The target was a TonB-dependent receptor from Pseudomonadota.

Target sequence: MRAQSHASLHDFTVDIAFFSGGEQYATQSYTLRASTWFSAEQQALQMSINSVYDNPRIPDLSRSATVRSV

Starting antibody Fv, with heavy (H:) and light (L:) chains each numbered sequentially: VH: QVQLQESGAGLVKPSETLSLTCGVAGGSIGLVIDSWIRQPPGKGLEWIGEIYSSGTTNYNPSLKSRVTISVDTSKSQFSLKLSSVTAADTAVYYCARIDLRRPTGLALDYWGQGTLVTVSS VL: DIQMTQSPSILSASVGDRVTITCRASQSIRINLAWYQQKPGKAPTLVIYDATNLHSGVPSRFSGTESGTEFTLTISSLQPDDFATYYCQQVYSTSVTFGQGTKLEIK

Predicted complex (target, then binder):
């Protein structure tokens, strides 16, 4: 699961699903370049902190990531 | 297809409690935020507060000490009580709903028609 | 509390005009802003959500922009049906707030 090369970047789409008390209410997708799918996942999770769906009005907020390749 | 309708007394005496109910037809179970908004005649919209289907509430800080919003999921209803009313509480009262599963962000997509409540001795 | 300041309070315009209404937030609300249209005696209706997204059924002459804490609603070619009062609303904090409104009147 290591990056294939230090300089190699690949395109990923990462879907961040948002949940309230275990029920999914939204998805936000990010298209980004990263060396590994683990790195793509972490970048998308960090970006999702600024999502409109990351909102203090939502009780028991949680999220999960799904990485897709083209 | 979601329809909201306000009901309750249109005339309330000063110092008494304003009480309204919103009936919801055709709506989702769970994952909604139900809100009350008011508008004094000729003036702007004022958010009163909201309730999640779980019972979690958020209230306008300027009204918080006088406001209670509750939900009855078995009747598909939610309600507003505003205590100790004065003439300043005369307004059209709207109920509204956010369905979290719709792609409208956290905007109020569904509104009732509004009901005028007059506070007068 | 996040204050939403709308300008102008009243806007006089003619059919066919391009009009812009501005709403400023007192602090960052990211893109958590909605625009509503209200006609006399009626409930508000949603026009724009998430600052720039057109609600279903809203004509394409309506658009929204965001730049920092400044948000705009633009109508590119004003139609008779567009004369109404417009409100912005921040939906970012647990104390939701509306702007004070902009009345769009026929000149």
């Amino acid at each position: 699961m290591r990056a294939q090369s230090h300089a190699s970047l690949h395109d990923f789409t990462v879907d961040i699903a948002f949940f309230s008390g275990g029920e999914q209410y939204a998805t936000q997708s990010y298209t980004l370049r990263a060396s590994t799918w683990f790195s793509a996942e972490q970048q998308a999770l960090q970006m999702s902190i600024n999502s409109v769906y990351d909102n203090p009005r939502i009780p028991d907020l949680s999220r999960s990531a799904t990485v897709r390749s083209v | 297809q979601v329809q909201l309708q306000e009901s309750g007394a249109g005339l309330v005496k000063p110092s008494e409690t304003l009480s309204l109910t919103c009936g919801v037809a055709g709506g989702s179970i769970g994952l909604v935020i139900d809100s009350w908004i008011r508008q004094p005649p000729g003036k702007g919209l004022e958010w009163i507060g909201e309730i999640y289907s779980s019972g979690t509430t958020n209230y306008n800080p300027s009204l918080k000490s006088r406001v209670t919003i509750s939900v009855d999921t078995s009747k598909s209803q939610f309600s507003l009580k505003l205590s100790s009313v004065t003439a300043a509480d005369t307004a059209v009262y709207y109920c509204a709903r956010i369905d979290l599963r719709r792609p409208t962000g956290l905007a109020l997509d569904y509104w009732g028609q509004g009901t005028l409540v007059t506070v007068s001795s | 509390d996040i204050q939403m300041t709308q300008s102008p309070s009243i806007l006089s315009a003619s059919v066919g005009d391009r009009v812009t209404i501005t709403c400023r937030a007192s602090q960052s609300i990211r893109i958590n802003l909605a625009w509503y249209q209200q006609k006399p005696g009626k409930a508000p209706t949603l026009v724009i959500y998430d600052a720039t997204n057109l609600h279903s059924g809203v004509p394409s002459r309506f658009s929204g922009t965001e730049s920092g804490t400044e948000f705009t609603l633009t109508i590119s070619s004003l139609q008779p049906d567009d004369f109404a009062t417009y409100y912005c609303q921040q939906v970012y904090s647990t104390s939701v707030t509306f702007g004070q409104g902009t009345k769009l009147e026929i000149k």

None of these binders was made or tested, and all structures and binding effects are computed predictions.

After the first swap, L:Asn32Phe, the predicted affinity for the target was higher. In CDR-L1, the asparagine had only grazed Val52 and Asn55 of a target loop, whereas the phenylalanine rested against both, probably because its broad ring covered more of that surface. Nearby, L:Arg30 moved its hydrogen bonding from the backbone of target Ile49 to that of Asn50 and Ser51. This candidate became the baseline.

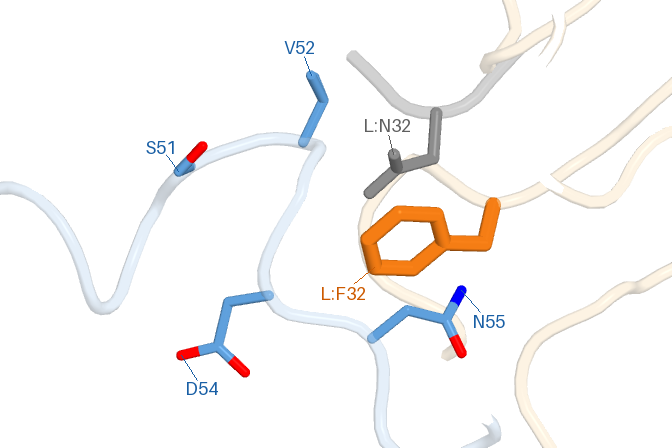
L:Asn32Phe is shown with the old side chain in gray, the new one in orange and target Ser51, Val52, Asp54 and Asn55 in blue. Here and below, any dashes link polar atoms that lie close in one sampled model; some don't hold up in repeat predictions, and the text doesn't count them.

The L:Ile31Trp + L:Val96Tyr candidate was predicted to bind far less strongly than the baseline. L:Ile31 in CDR-L1 had lain against target Val52, and L:Val96 in CDR-L3 against target Arg57. With both enlarged to aromatics, the complex could not be modelled reliably, so crowding was a plausible cause but could not be traced to either swap.

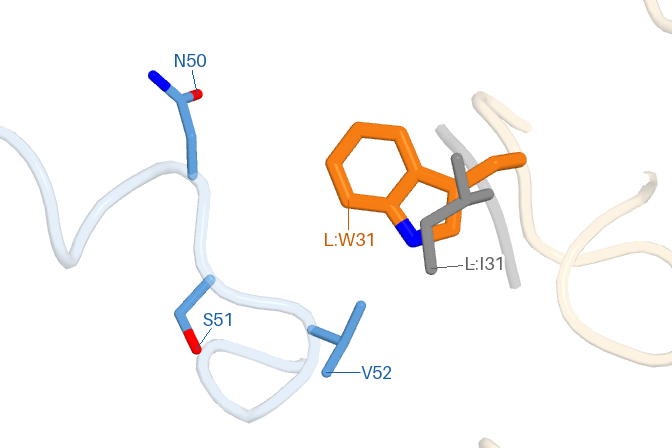
L:Ile31Trp is shown with target Asn50, Ser51 and Val52.

The computed effect of L:Val96Trp on binding, judged against the baseline, was a reduction. The valine's contact with target Arg57 disappeared, and the tryptophan found no stable contact in its place. This suggested that the site suited a compact side chain better than a bulky indole.

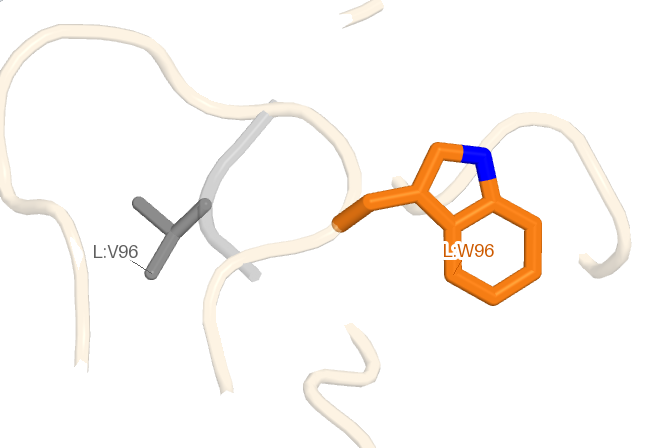
L:Val96Trp is shown with the old binder laid onto the new pose and no target residue close enough to draw.

On the next prediction, H:Leu106Gln + L:Tyr92Arg made binding weaker. H:Leu106 in CDR-H3 had spanned target Asn55, Arg57 and Ile58, but the polar glutamine retained only Asn55. In CDR-L3, the arginine met target Pro56 as the tyrosine had, while L:Arg30 lost its hydrogen bond to the backbone of target Ser51. Reduced nonpolar packing at H:106 was a likely contributor, although the swaps were not separated.

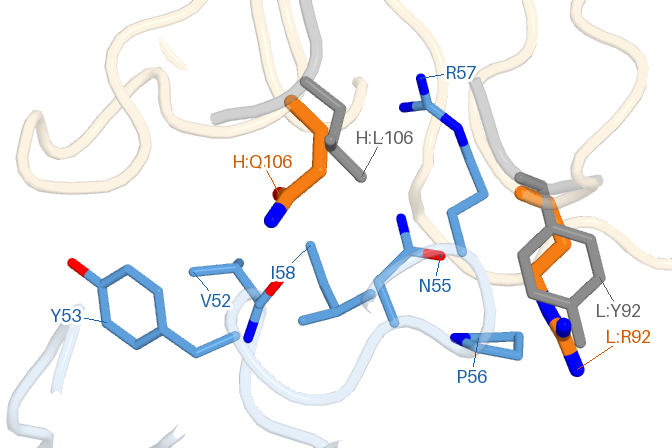
H:Leu106Gln + L:Tyr92Arg is shown with target Val52, Tyr53, Asn55, Pro56, Arg57 and Ile58.

After H:Leu108Ala + L:Phe32Asn, the modelled affinity was lower. Neither residue at H:108 in CDR-H3 engaged the target consistently, and the restored asparagine again merely brushed target Val52 and Asn55. Among other shifts, H:Leu106 lost target Ile58 but gained a backbone hydrogen bond to Arg57. The result agreed with the earlier benefit of phenylalanine, though an indirect effect of the alanine remained possible.

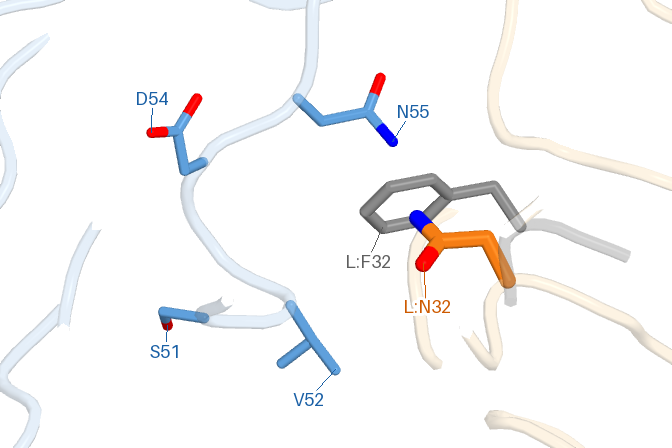
L:Phe32Asn is shown with target Ser51, Val52, Asp54 and Asn55.

When H:Leu31Tyr + L:Tyr92Trp was assessed, the candidate was expected to bind much less strongly than the baseline. H:Leu31 in CDR-H1 had sat against Glu23 and Tyr25 on a target strand, and L:Tyr92 against target Pro56. Both swaps added bulk at existing contacts, but no dependable binding geometry emerged to show which was responsible.

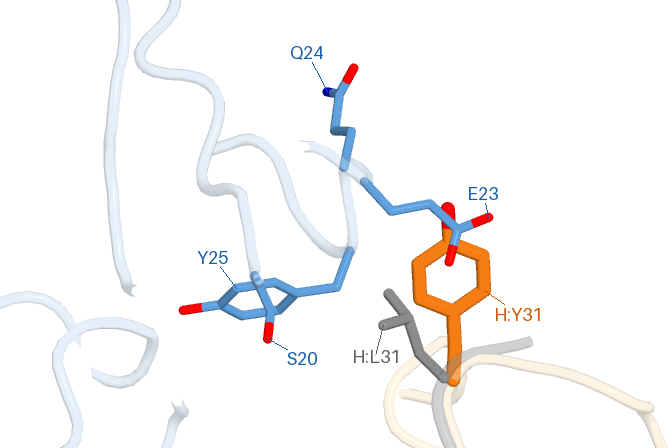
H:Leu31Tyr is shown laid onto the earlier design's pose, with target Ser20, Glu23, Gln24 and Tyr25.

The predicted effect of H:Leu31His was a large reduction in binding. The histidine only skimmed target Glu23, Gln24 and Tyr25, and H:Arg101 lost its packing against Tyr25 too. A flat, polar imidazole appeared to be a poor substitute for leucine's aliphatic surface along this strand.

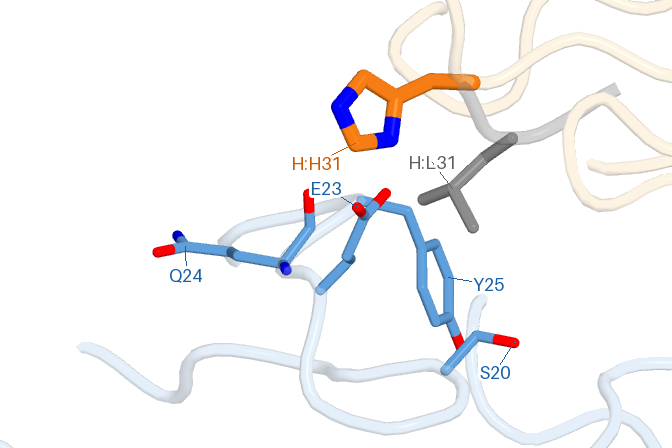
H:Leu31His is shown with target Ser20, Glu23, Gln24 and Tyr25.

As modelled, H:Leu31Ser made binding weaker. The serine formed a hydrogen bond to target Glu23 but gave up the leucine's close fit against Glu23 and Tyr25. The polar bond apparently did not repay the loss of nonpolar contact, and the baseline kept its leucine.

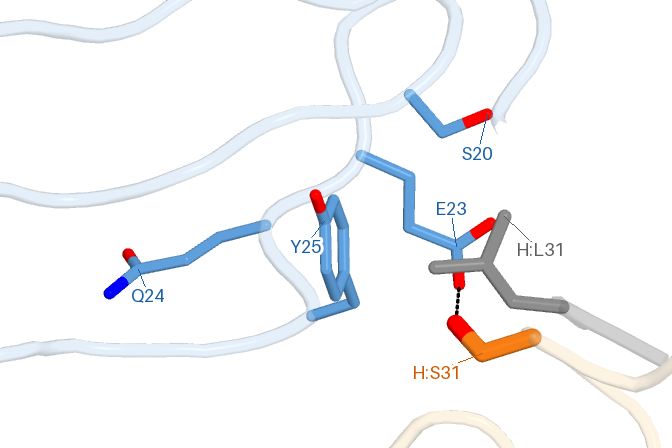
H:Leu31Ser is shown with target Ser20, Glu23, Gln24 and Tyr25.

After H:Leu100Met, the predicted affinity was about the same. This CDR-H3 residue kept its contact with target Ile58 and, as methionine, also reached Tyr25. The added contact may have been offset by the cost of ordering a more flexible side chain. The swap was not carried forward.

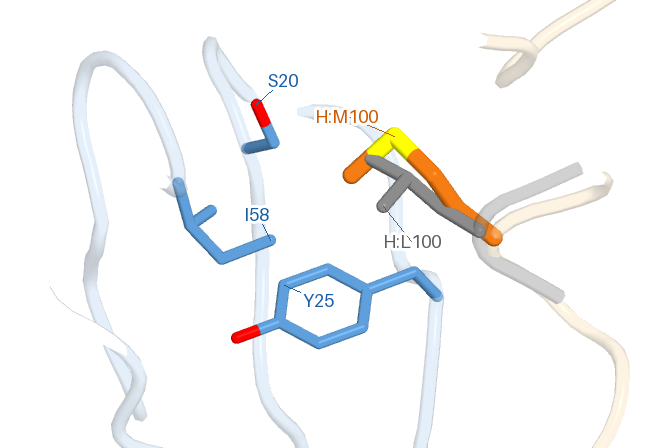
H:Leu100Met is shown with target Ser20, Tyr25 and Ile58.

The H:Gly30Phe + L:Val91Ala candidate was computed to bind about as strongly as the baseline. The CDR-H1 glycine had been in marginal contact with target Glu23, and the phenylalanine made no lasting contact. In CDR-L3, the alanine preserved the hydrogen bond to target Asn55, which came from the binder's backbone and did not require valine. H:Leu106 gained a backbone hydrogen bond to target Arg57, but neither swap was retained.

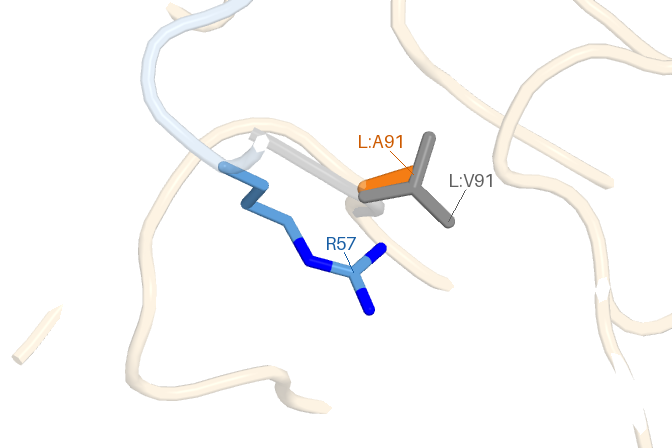
L:Val91Ala is shown with target Arg57.

The effect of H:Gly30Ser + L:Ile31Val on predicted binding was an improvement. The serine, which has a small hydroxyl side chain, formed a hydrogen bond to target Glu23. The shorter valine drew back from target Val52, and H:Arg101 no longer lay against target Tyr25. The new bond was the evident gain in contact, but this comparison could not assign credit to either swap. Both entered the baseline.

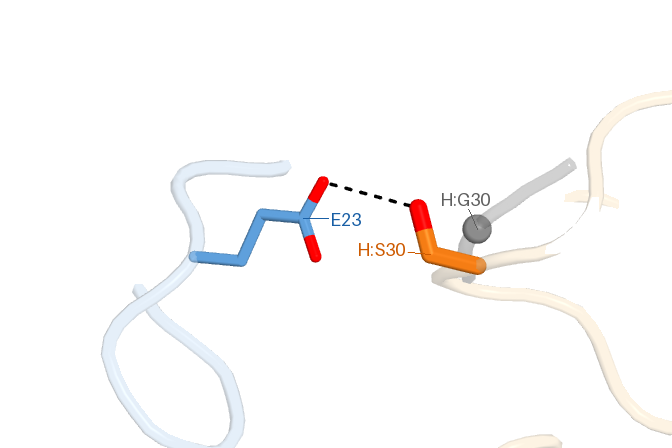
H:Gly30Ser is shown with target Glu23.

In the prediction for H:Ser30Arg + H:Leu106Trp, binding was far weaker. The arginine formed a salt bridge with target Glu23, while the tryptophan met target Tyr25, Tyr53, Asn55 and Ile58 and hydrogen-bonded to the backbone of Val52. However, H:106 lost target Arg57, and L:Asp50 lost target Val52. The contacts did not readily explain so large a decline, which may have reflected strain from fitting larger side chains.

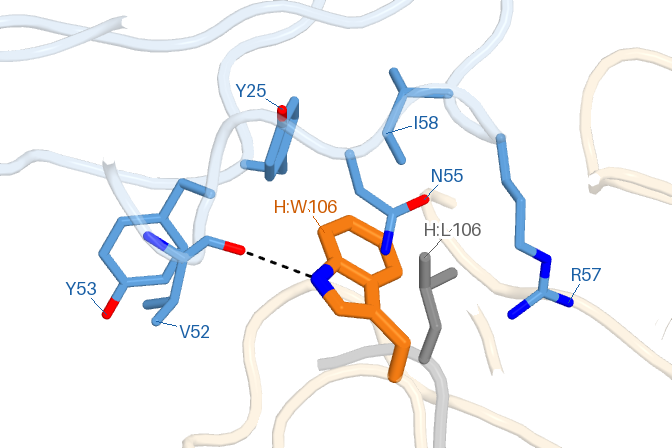
H:Leu106Trp is shown with target Tyr25, Val52, Tyr53, Asn55, Arg57 and Ile58.

After H:Ile33Phe, the computed affinity was higher. The CDR-H1 isoleucine had grazed target Arg57, and the phenylalanine made similarly light contact with Arg57 and Pro59. Elsewhere, H:Tyr52 moved its hydrogen bond from the backbone of target Arg57 to Ser20, and the L:Val91 backbone gained one to target Arg57. The ring may therefore have helped indirectly, by adjusting how the surrounding residues met the target. This candidate became the baseline.

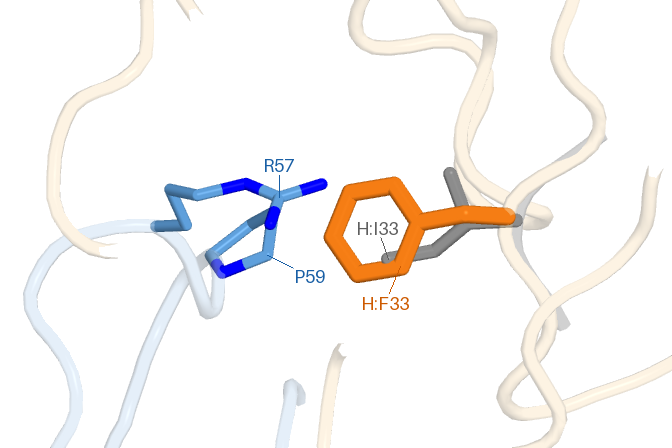
H:Ile33Phe is shown with target Arg57 and Pro59.

The H:Ser30Gly candidate was predicted to bind about as strongly as that baseline. The return to glycine removed the hydrogen bond to target Glu23, so the bond seemed to contribute little, at least with H:Phe33 present. This cautioned against crediting serine for the earlier paired gain, although it stayed in the baseline.

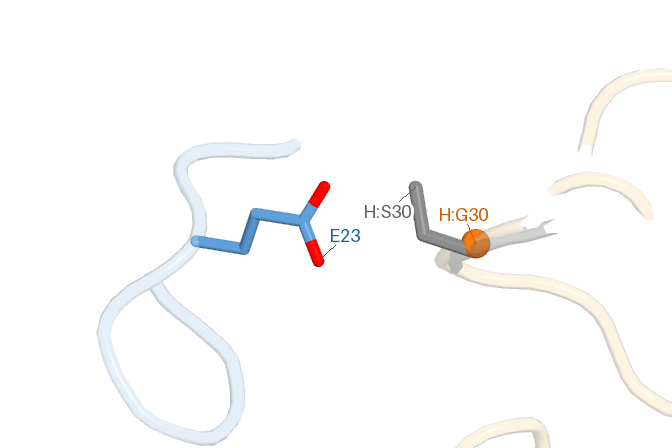
H:Ser30Gly is shown with target Glu23.

Judged against the baseline, the modelled effect of H:Leu31Ile + H:Leu106Phe was a reduction in binding. The isoleucine preserved the aliphatic contact with target Glu23 and Tyr25, whereas the phenylalanine held target Asn55 and Ile58 but lost Arg57. H:Phe33 settled against target Arg57 and Ile58, and H:Leu100 lost its contact with the latter. The contact changes thus clustered on the target loop.

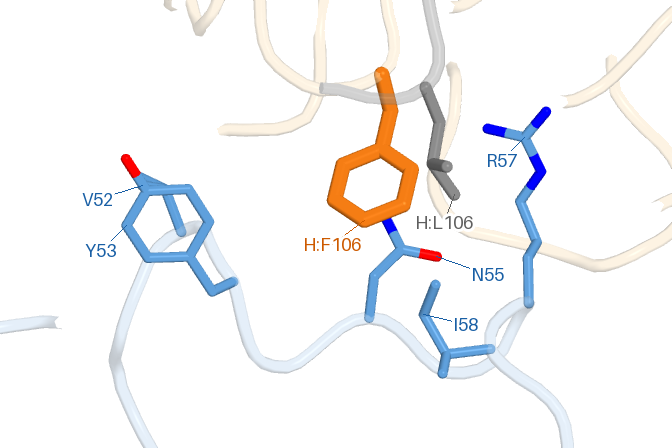
H:Leu106Phe is shown with target Val52, Tyr53, Asn55, Arg57 and Ile58.

Predicted on its own, H:Leu106Phe also made binding weaker. The ring again lacked the leucine's contact with target Arg57, and closer packing of H:Phe33 against target Arg57 and Ile58 did not compensate. This swap could therefore account for the preceding decline. Glutamine, tryptophan and phenylalanine had all lost Arg57, suggesting that leucine's shape mattered as well as its hydrophobicity.

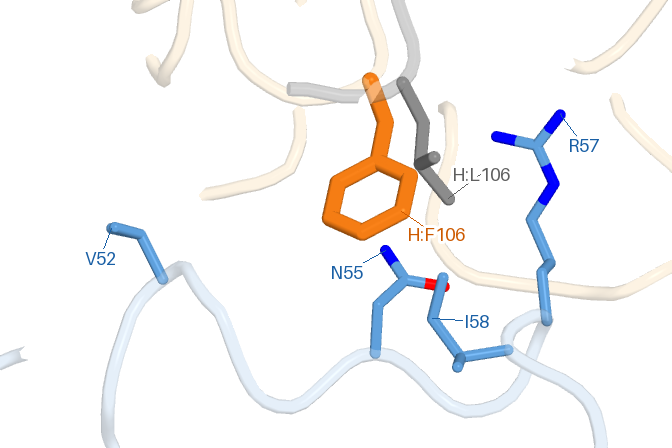
H:Leu106Phe is shown with target Val52, Asn55, Arg57 and Ile58.

After L:Val91Glu, the expected affinity was essentially unchanged. The glutamate kept the backbone hydrogen bond to target Asn55, lost the one to Arg57 and formed no salt bridge with that arginine. H:Phe33 moved closer against target Pro59, while L:Asp50 lost target Val52. As with alanine, side-chain identity seemed to matter little here, and valine was retained.

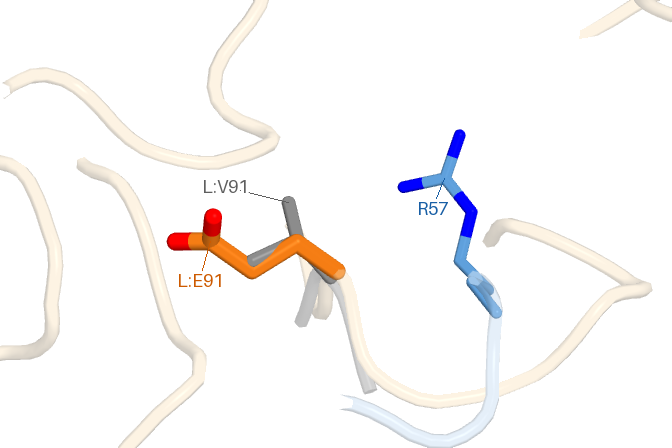
L:Val91Glu is shown with target Arg57.

The H:Arg101Phe candidate was computed to bind less strongly than the baseline. The CDR-H3 arginine had made only glancing contact with target Glu23 and Tyr25. The phenylalanine rested against Tyr25, but H:Leu106 lost target Ile58. That disturbance, or the removal of a positive charge near target Glu23, may have outweighed the aromatic contact.

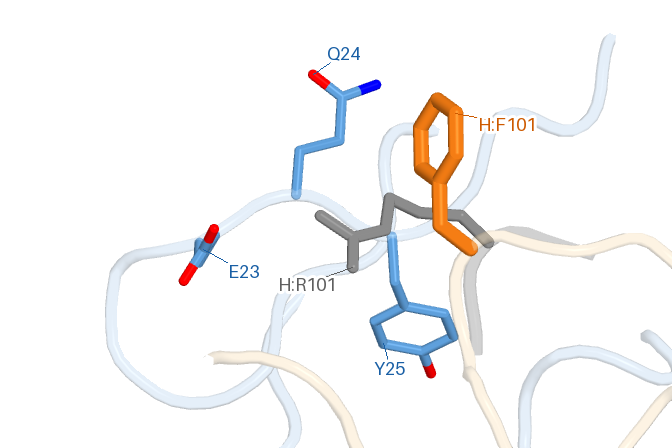
H:Arg101Phe is shown with target Glu23, Gln24 and Tyr25.

The best design overall carried H:Gly30Ser + H:Ile33Phe + L:Ile31Val + L:Asn32Phe. It was predicted to bind far more strongly than the starting Fv, and its interface was modelled with confidence.

Final sequence: VH: QVQLQESGAGLVKPSETLSLTCGVAGGSISLVFDSWIRQPPGKGLEWIGEIYSSGTTNYNPSLKSRVTISVDTSKSQFSLKLSSVTAADTAVYYCARIDLRRPTGLALDYWGQGTLVTVSS VL: DIQMTQSPSILSASVGDRVTITCRASQSIRVFLAWYQQKPGKAPTLVIYDATNLHSGVPSRFSGTESGTEFTLTISSLQPDDFATYYCQQVYSTSVTFGQGTKLEIK

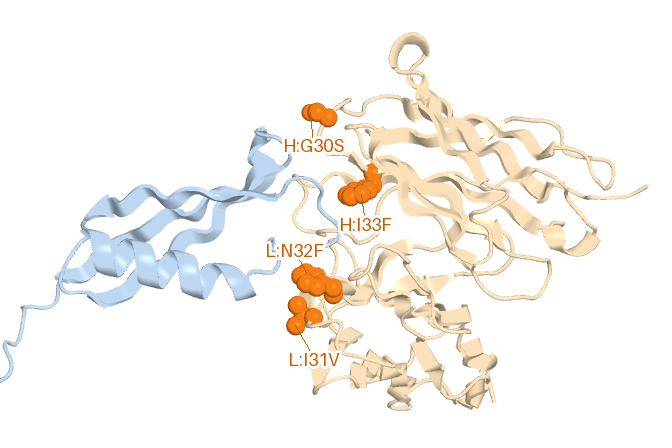
The whole final complex is shown with the target in pale blue, the binder in pale orange and the side chains that differ from the start as orange spheres.

Overall, the predictions favored a binder that fitted closely to both the target loop from Ser51 to Pro59 and the strand bearing Glu23 and Tyr25. On the loop, they favored an aromatic ring at L:32 against target Val52 and Asn55, leucine at H:106 across target Asn55, Arg57 and Ile58, a compact valine at L:96 and phenylalanine at H:33. On the strand, they favored an aliphatic residue at H:31, accepted leucine or methionine at H:100 and preferred arginine to phenylalanine at H:101. Polar support came from residues that were never varied: H:Glu50 formed a salt bridge with target Arg57, H:Tyr52 hydrogen-bonded to target Ser20, and L:Arg30 to the target backbone at Asn50, Ser51 and Asp54.

H:30 and L:91 appeared comparatively tolerant. The predictions disfavored polar replacements at H:31 and aromatic bulk at H:106 or L:96, and extra contacts generally did not help when they came at the expense of the existing fit at those positions.